# Nanobody substitutions against an Enterobacteriaceae outer membrane protein

Target, an outer membrane protein from Enterobacteriaceae (possibly a single domain): MKTVNTLAIAAVEVQSTPAGQHKVGTISASAGTNLGSLEDQLAQKADEMGATSYRITSVTGPNTLHGTAVIYK

Starting nanobody, numbered sequentially along the chain: QVQLQESGGGLVQPGGSLRLSCAASGDISSFKNLGWYRQSPGKQRELVATIYRYGLTNHVYSVKGRFTISRENAKNAWYLQMNSLKPEDTGVYYCHARDRLNRYSWGQGTQVTVSS

Co-folded model of the target and the binder:
């Protein structure tokens, strides 16, 4: 079982594909109506996957928020 | 941009405990994440724990179950409770914050030494 790997810095939320990095996967999370909870969950999952950065690619709702993000290394 | 100051470091025996505090010069409630990093001699600075804006946390495997990050937005502060300390936890501990605009702030570091 893998938890958080040692990283120099926690993953950075970015708005576009970061230079010098490559996509290593996607992550998703669901929250009720609380966007902050969704954002925290995506950040936590990116860190658990050892990502350098992540980019939120969709958020759907409004009654049950579901979000997806691409993670990079 | 806020300024950060660590406190609570020191010399402790293996198995002991320390509580690190980070005080920020301004409001931290909107910050995306707050964290603790450490650097042992001859190694790169590494993440220890992160607390996110709405309270979720993440701890690296080597400290999980022994260290706990927490935040107190009303005091513009966050903490690292370090229990069951081991010699490999020795290093300089830095607090770190990322504001809602992705700007970084770092503290100057506080020494933690675990030895008999």
């Amino acid at each position: 079982m893998k938890t958080v790997n040692t990283l120099a810095i926690a993953a950075v939320e970015v708005q576009s594909t970061p230079a010098g990095q490559h996509k290593v996967g996607t992550i998703s999370a669901s929250a009720g109506t609380n966007l902050g909870s969704l954002e925290d969950q995506l950040a936590q999952k990116a860190d658990e996957m050892g990502a350098t950065s992540y980019r939120i690619t969709s958020v759907t709702g409004p009654n049950t928020l579901h979000g997806t993000a691409v993670i990079y290394k | 941009q806020v300024q950060l100051q660590e406190s609570g470091g020191g010399l402790v025996q293996p198995g002991g405990s320390l509580r690190l505090s980070c005080a920020a010069s301004g409001d931290i409630s909107s910050f995306k994440n707050l964290g603790w990093y450490r650097q042992s001699p001859g190694k790169q600075r590494e993440l220890v724990a992160t607390i996110y804006r709405y309270g979720l946390t993440n701890h690296v495997y080597s400290v999980k179950g022994r260290f706990t990050i927490s935040r107190e937005n009303a005091k513009n502060a966050w903490y690292l409770q370090m229990n069951s300390l081991k010699p490999e936890d020795t290093g300089v501990y830095y607090c770190h914050a990322r504001d809602r605009l992705n700007r970084y702030s770092w503290g100057q570091g506080t020494q933690v030494t675990v030895s008999s």

All structures, and all verdicts on whether a change helped, harmed or maintained binding, came from computation rather than measurement.

## CDR2 and CDR3

The first design carried Y52→G in the nanobody's CDR2. The starting sequence had no reliable placement on the target, so Y52 had no assignable partners. The substitution was predicted to be deleterious. The variant could not be placed either, leaving no contacts to explain the result, and the starting sequence was retained.

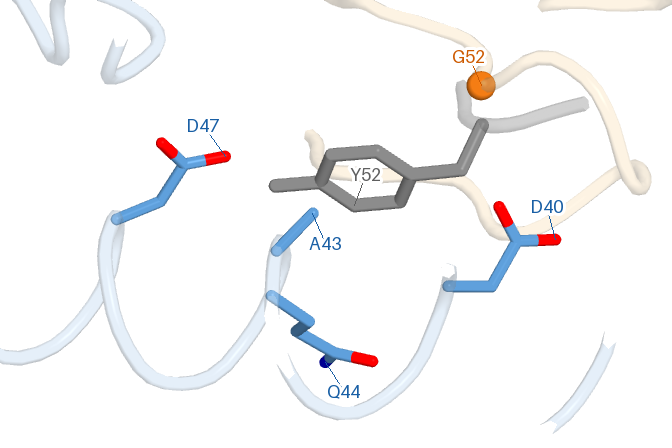
Y52→G near target D40, A43, Q44 and D47, with the old side chain in gray, the new one in orange and target residues in blue. The close-ups each come from a single predicted structure, whose polar contacts are dashed; the discussion ignores those that don't recur across predictions.

The next design introduced R98→M in CDR3, where the arginine likewise had no defined contacts. This was computed to be strongly favorable, and it became the best design so far. The nanobody now adopted a well-defined pose, with M98 resting against V12 in a target loop. A nonpolar side chain probably suited this valine better than arginine, whose charge is costly to bury.

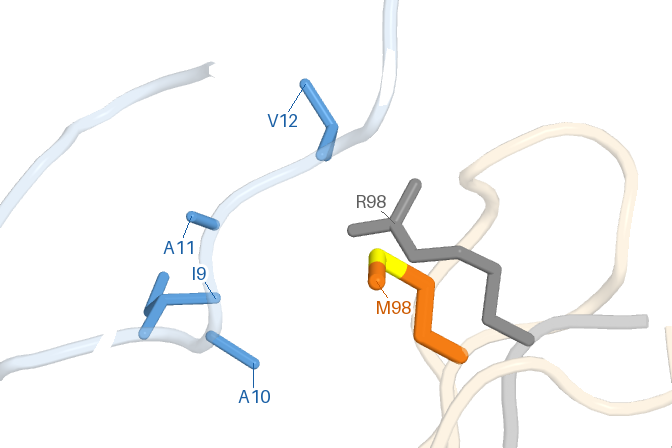
R98→M beside target I9, A10, A11 and V12.

## CDR2 and the target helix

With M98 in place, Y52→K replaced a tyrosine that lay against D40, A43, Q44 and D47 of a target helix and hydrogen-bonded to D47. The prediction was strongly deleterious. No dependable pose remained. Although lysine could in principle pair with either aspartate, its flexible chain apparently could not substitute for a broad ring bearing a well-placed hydroxyl.

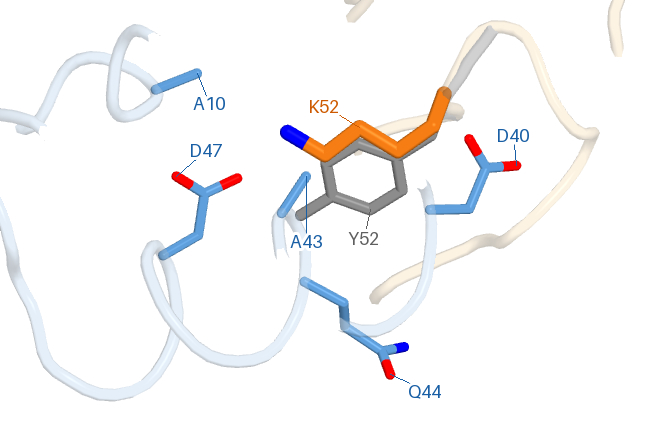
Y52→K, overlaid on the earlier pose, with target A10, D40, A43, Q44 and D47.

Y52→H put a smaller aromatic ring in place of the same helix-facing tyrosine. It was computed to be highly unfavorable, and the complex could no longer be modelled with confidence. Histidine can donate a hydrogen bond, but it may have been too short to reach target D47 while covering the neighboring residues.

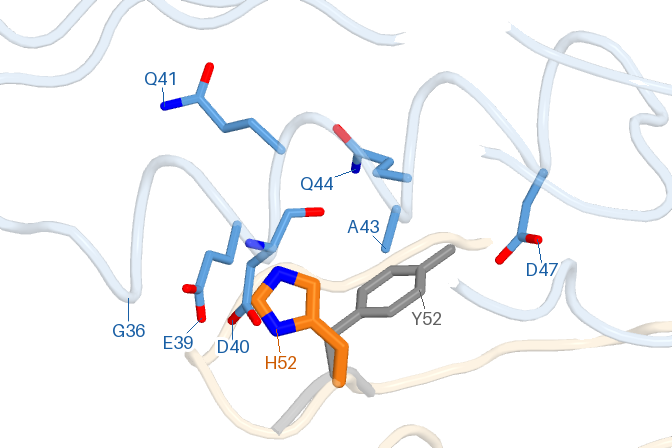
Y52→H, overlaid on the earlier pose, with target D40, A43, Q44, D47 and their neighbors.

R53→Y/T57→L altered two other CDR2 residues. R53 had only grazed target D40, while T57 hydrogen-bonded through its backbone to target Q44. Together the substitutions were predicted to be markedly deleterious. The variant lacked a reliable pose. Losing a positive charge near an acidic surface or disturbing the loop's shape could have been responsible, but the two changes were not separated.

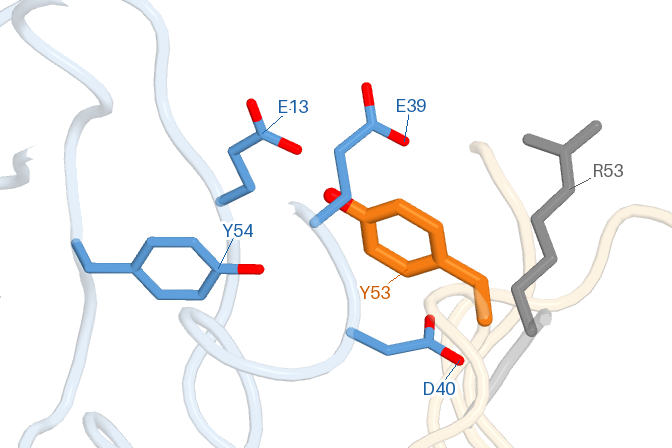
R53→Y from the R53→Y/T57→L design, overlaid on the earlier pose, with the target's E13, E39, D40 and Y54.

## Contacts with the target helix and loop

L56→M/N102→S changed one residue each in CDR2 and CDR3. L56 had leaned on target D40, Q41 and Q44 and made a backbone hydrogen bond to D40, and N102 had touched target V12. The pair was computed to be unfavorable and was not kept. M56 preserved the leucine's contacts, S102 stayed against V12 and added a hydrogen bond to the target E13 backbone, and nanobody Y104 gained one to the target A10 backbone. These apparent gains did not explain the outcome.

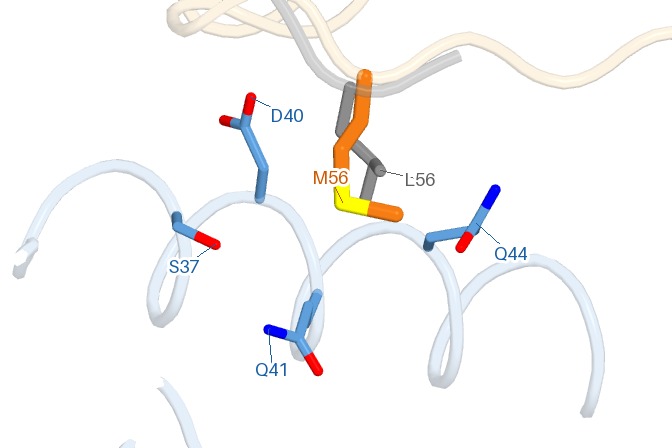
L56→M from the L56→M/N102→S design, with target S37, D40, Q41 and Q44.

Y52→N exchanged the tyrosine spanning target D40, A43, Q44 and D47 for a small amide. A strongly deleterious effect was predicted. The binding position became uncertain, suggesting that hydrogen-bonding capacity was insufficient without the reach and surface of tyrosine.

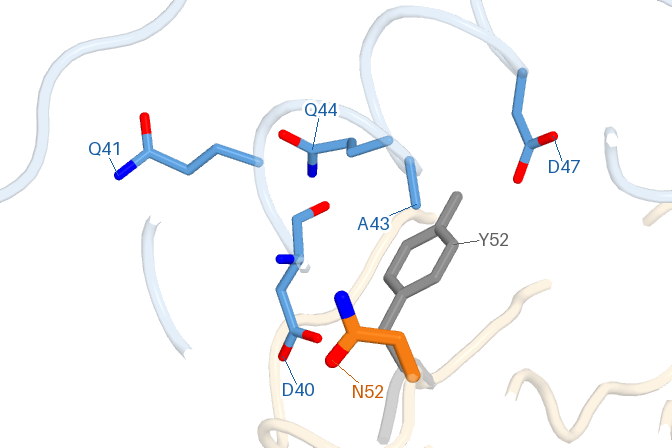
Y52→N, overlaid on the earlier pose, with target D40, Q41, A43, Q44 and D47.

Y52→I/N102→L placed aliphatic side chains where Y52 had met the target helix and N102 had met target V12. The combination was computed to be very unfavorable, and it yielded no trustworthy complex. Isoleucine could not form the tyrosine's hydrogen bond to target D47, which may have contributed, although the effect of L102 was not isolated.

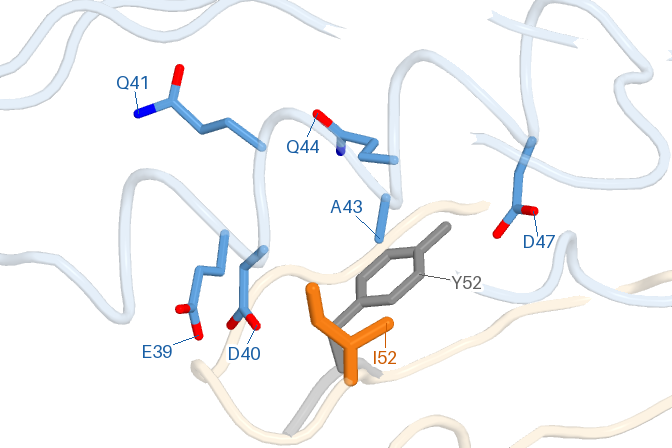
Y52→I from the Y52→I/N102→L design, overlaid on the earlier pose, with target D40, A43, Q44, D47 and their neighbors.

N58→E changed a CDR2 residue that made only marginal contact with target Q44. It was predicted to be highly deleterious. The nanobody lost its defined placement. The new charge might have been repelled by nearby target E48, but the asparagine could also have had a structural role that its sparse contacts did not reveal.

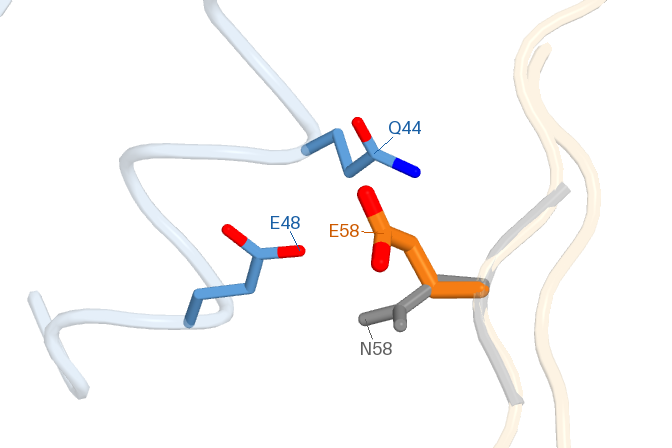
N58→E, overlaid on the earlier pose, with target Q44 and E48.

## CDR1 and CDR2

K32→R/Y54→F involved a CDR1 lysine that just reached target E13 and a CDR2 tyrosine that lay over target G36 and D40, with a backbone hydrogen bond to D40. The pair was predicted to be beneficial and joined M98 in the best design so far. R32 formed a salt bridge with E13, while F54 kept the tyrosine's contacts. Nanobody N33 and M98 now touched target A10, and Y104 hydrogen-bonded to its backbone, although the bond from T57 to target Q44 was lost. Arginine's longer reach and the tighter fit around A10 plausibly helped, but neither substitution was tested alone.

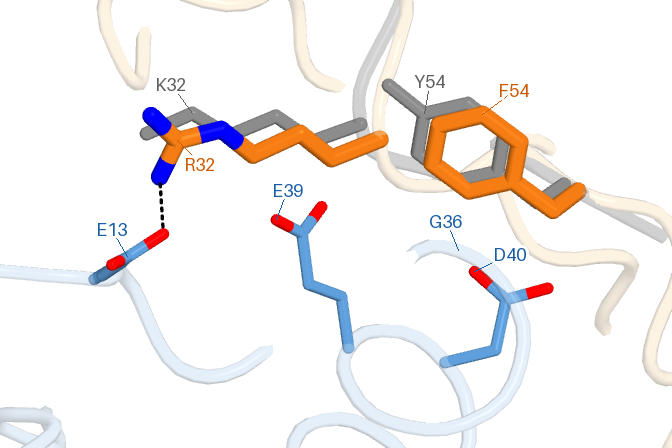
K32→R/Y54→F with target E13, G36, E39 and D40.

## Tyrosines of CDR2 and CDR3

On this new background, Y52→H/Y104→V replaced two tyrosines. Y52 had contacted target D40, A43 and Q44 and hydrogen-bonded to D47; Y104 had covered target I9 and V12 and bonded to the A10 backbone. The design was computed to be strongly unfavorable and could not be placed reliably. Valine offered less surface and no polar group, but Y52→H alone had already been enough to disrupt the earlier pose, so the cost of V104 remained unknown.

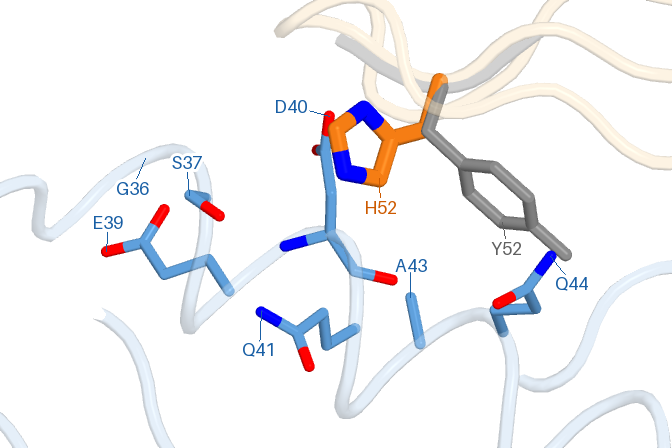
Y52→H from the Y52→H/Y104→V design, overlaid on the earlier pose, with target D40, A43, Q44 and their neighbors.

Y52→F removed only the hydroxyl from the ring that lay along the target helix and bonded to D47. This was predicted to be severely deleterious. Even with the ring retained, no convincing pose emerged, which pointed to the hydroxyl's bond with D47 as a key interaction. Taken with the lysine, histidine and asparagine variants, the result suggested that the site needed a hydrogen-bond donor held at tyrosine's particular distance and angle.

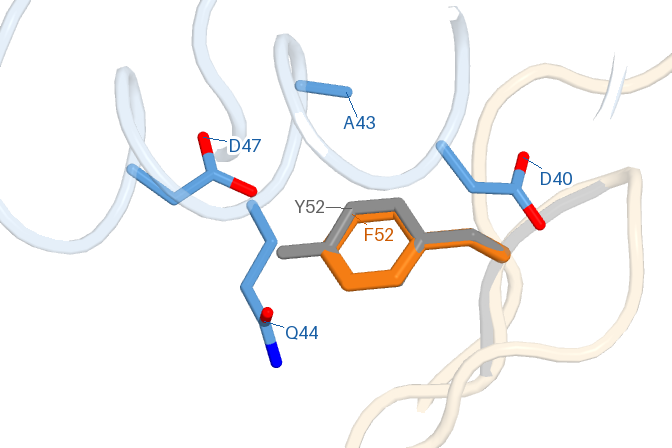
Y52→F, overlaid on the earlier pose, with target D40, A43, Q44 and D47.

## CDR2 residues near target D40 and Q44

N58→G deleted the side chain that brushed target Q44. The computed effect was highly unfavorable. G58 still lay at the edge of Q44, and nanobody T57 regained its backbone bond to that residue, so the contacts offered no explanation. Because glycine and glutamate both fared poorly, charge repulsion could not be the whole account of this position; asparagine may instead have supported the conformation of CDR2.

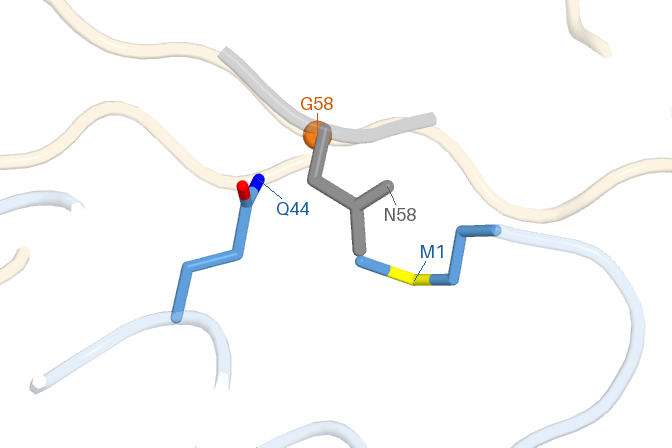
N58→G with target M1 and Q44.

L56→M was then made alone, replacing the leucine that sat against target D40, Q41 and Q44 and bonded to D40 through its backbone. It was predicted to be strongly deleterious. M56 kept those contacts, but nanobody R45 no longer touched target L7, R53 lost its backbone bond to D40, and N102 lost a bond to the target E13 backbone. The longer, unbranched side chain may have shifted how the nanobody sat. Such losses were not seen in the earlier design containing M56, however, so this explanation remained tentative.

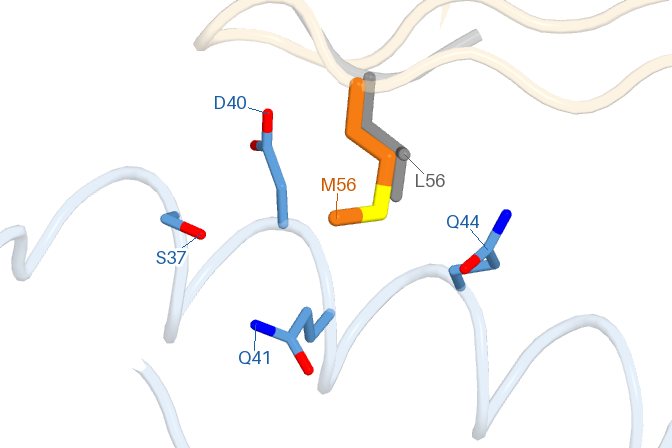
L56→M with target S37, D40, Q41 and Q44.

G55→A/L56→I changed adjacent residues whose backbones both hydrogen-bonded to target D40, with L56 also contacting D40, Q41 and Q44. The pair was computed to be very unfavorable. The model no longer settled on a clear pose. Glycine permits backbone angles that alanine disfavors, and isoleucine branches close to the backbone, so either could have distorted the turn around D40.

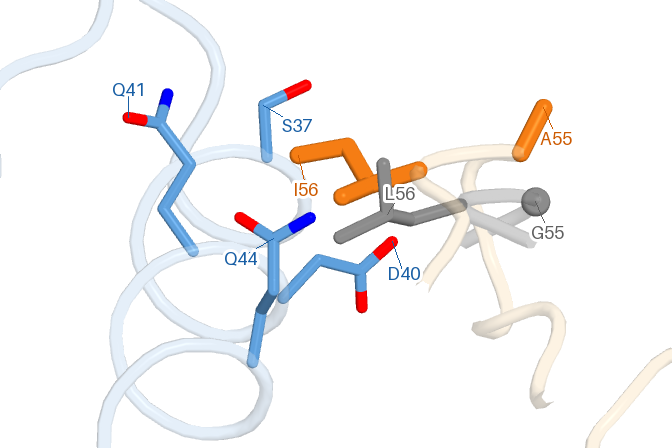
G55→A/L56→I, overlaid on the earlier pose, with target S37, D40, Q41 and Q44.

## CDR3 and the target loop

M98→L replaced the methionine resting on target A10 and V12. The substitution was predicted to be strongly beneficial and was carried forward in the best design so far. L98 touched the same residues, and nanobody Y104 now also packed against A10. The compact, less flexible leucine probably fitted this small nonpolar patch more closely and let the neighboring tyrosine settle onto it.

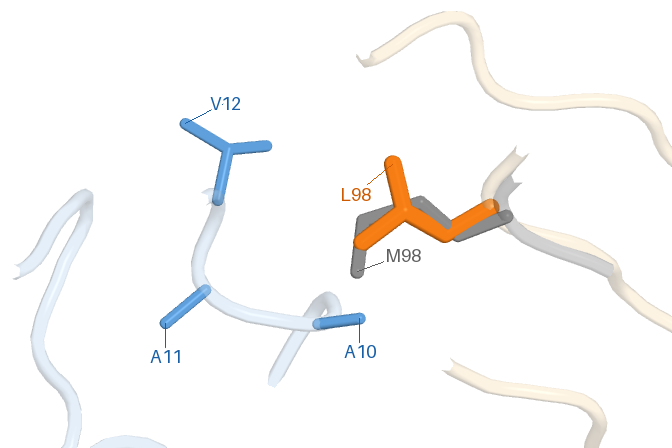
M98→L with target A10, A11 and V12.

N102→W enlarged a residue that touched target V12 and hydrogen-bonded to the E13 backbone. It was computed to be highly unfavorable. W102 lay against both V12 and E13, but the hydrogen bond disappeared, as did the salt bridge between nanobody R32 and target E13. The bulky indole seemed to crowd this region, exchanging two polar interactions for nonpolar contact.

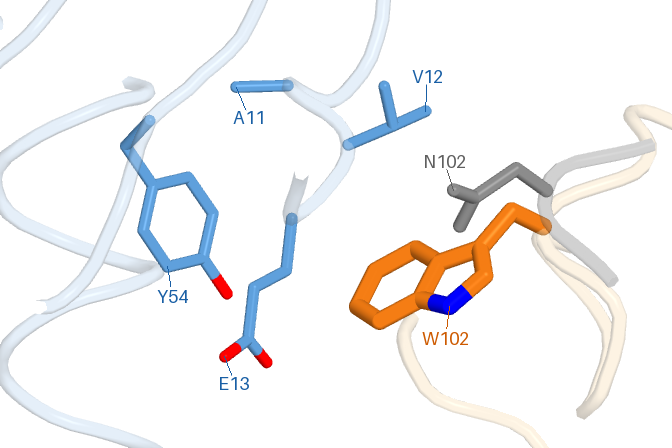
N102→W with the target's A11, V12, E13 and Y54.

## The interface as a whole

The best design overall carried K32→R/Y54→F/R98→L. It was predicted to be far more favorable than the starting nanobody and had a confidently modelled interface.

Final nanobody: QVQLQESGGGLVQPGGSLRLSCAASGDISSFRNLGWYRQSPGKQRELVATIYRFGLTNHVYSVKGRFTISRENAKNAWYLQMNSLKPEDTGVYYCHALDRLNRYSWGQGTQVTVSS

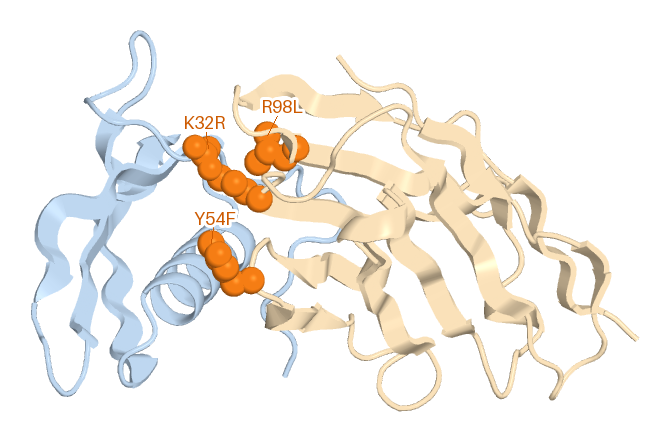
The final complex, with the target in pale blue, the nanobody in pale orange and side chains differing from the start as orange spheres.

The predictions favored a binder that engaged two target surfaces. On the helix, they favored tyrosine at nanobody position 52, lying across D40, A43, Q44 and D47 and hydrogen-bonding to D47, which nanobody N33 also bonded. The backbone of nanobody residues 53–56 gathered around target D40, with an aromatic ring at 54 over target G36 and leucine at 56 against target Q41 and Q44. Asparagine was preferred at 58 despite its minimal contact.

On the target loop, the predictions favored a compact hydrophobic side chain at nanobody position 98, with leucine ahead of methionine and methionine ahead of arginine. Beside it, Y104 covered target I9 and A10, while framework Y37 bonded to the target A8 backbone and R45 touched target L7. Target E13 was met by arginine at 32 and a small polar residue, asparagine, at 102.

The changes to avoid, according to the predictions, were replacing Y52 even with phenylalanine, placing methionine at 56, glutamate or glycine at 58 or tryptophan at 102, and making the paired substitutions that altered the CDR2 segment around target D40 at positions 53/57 and 55/56.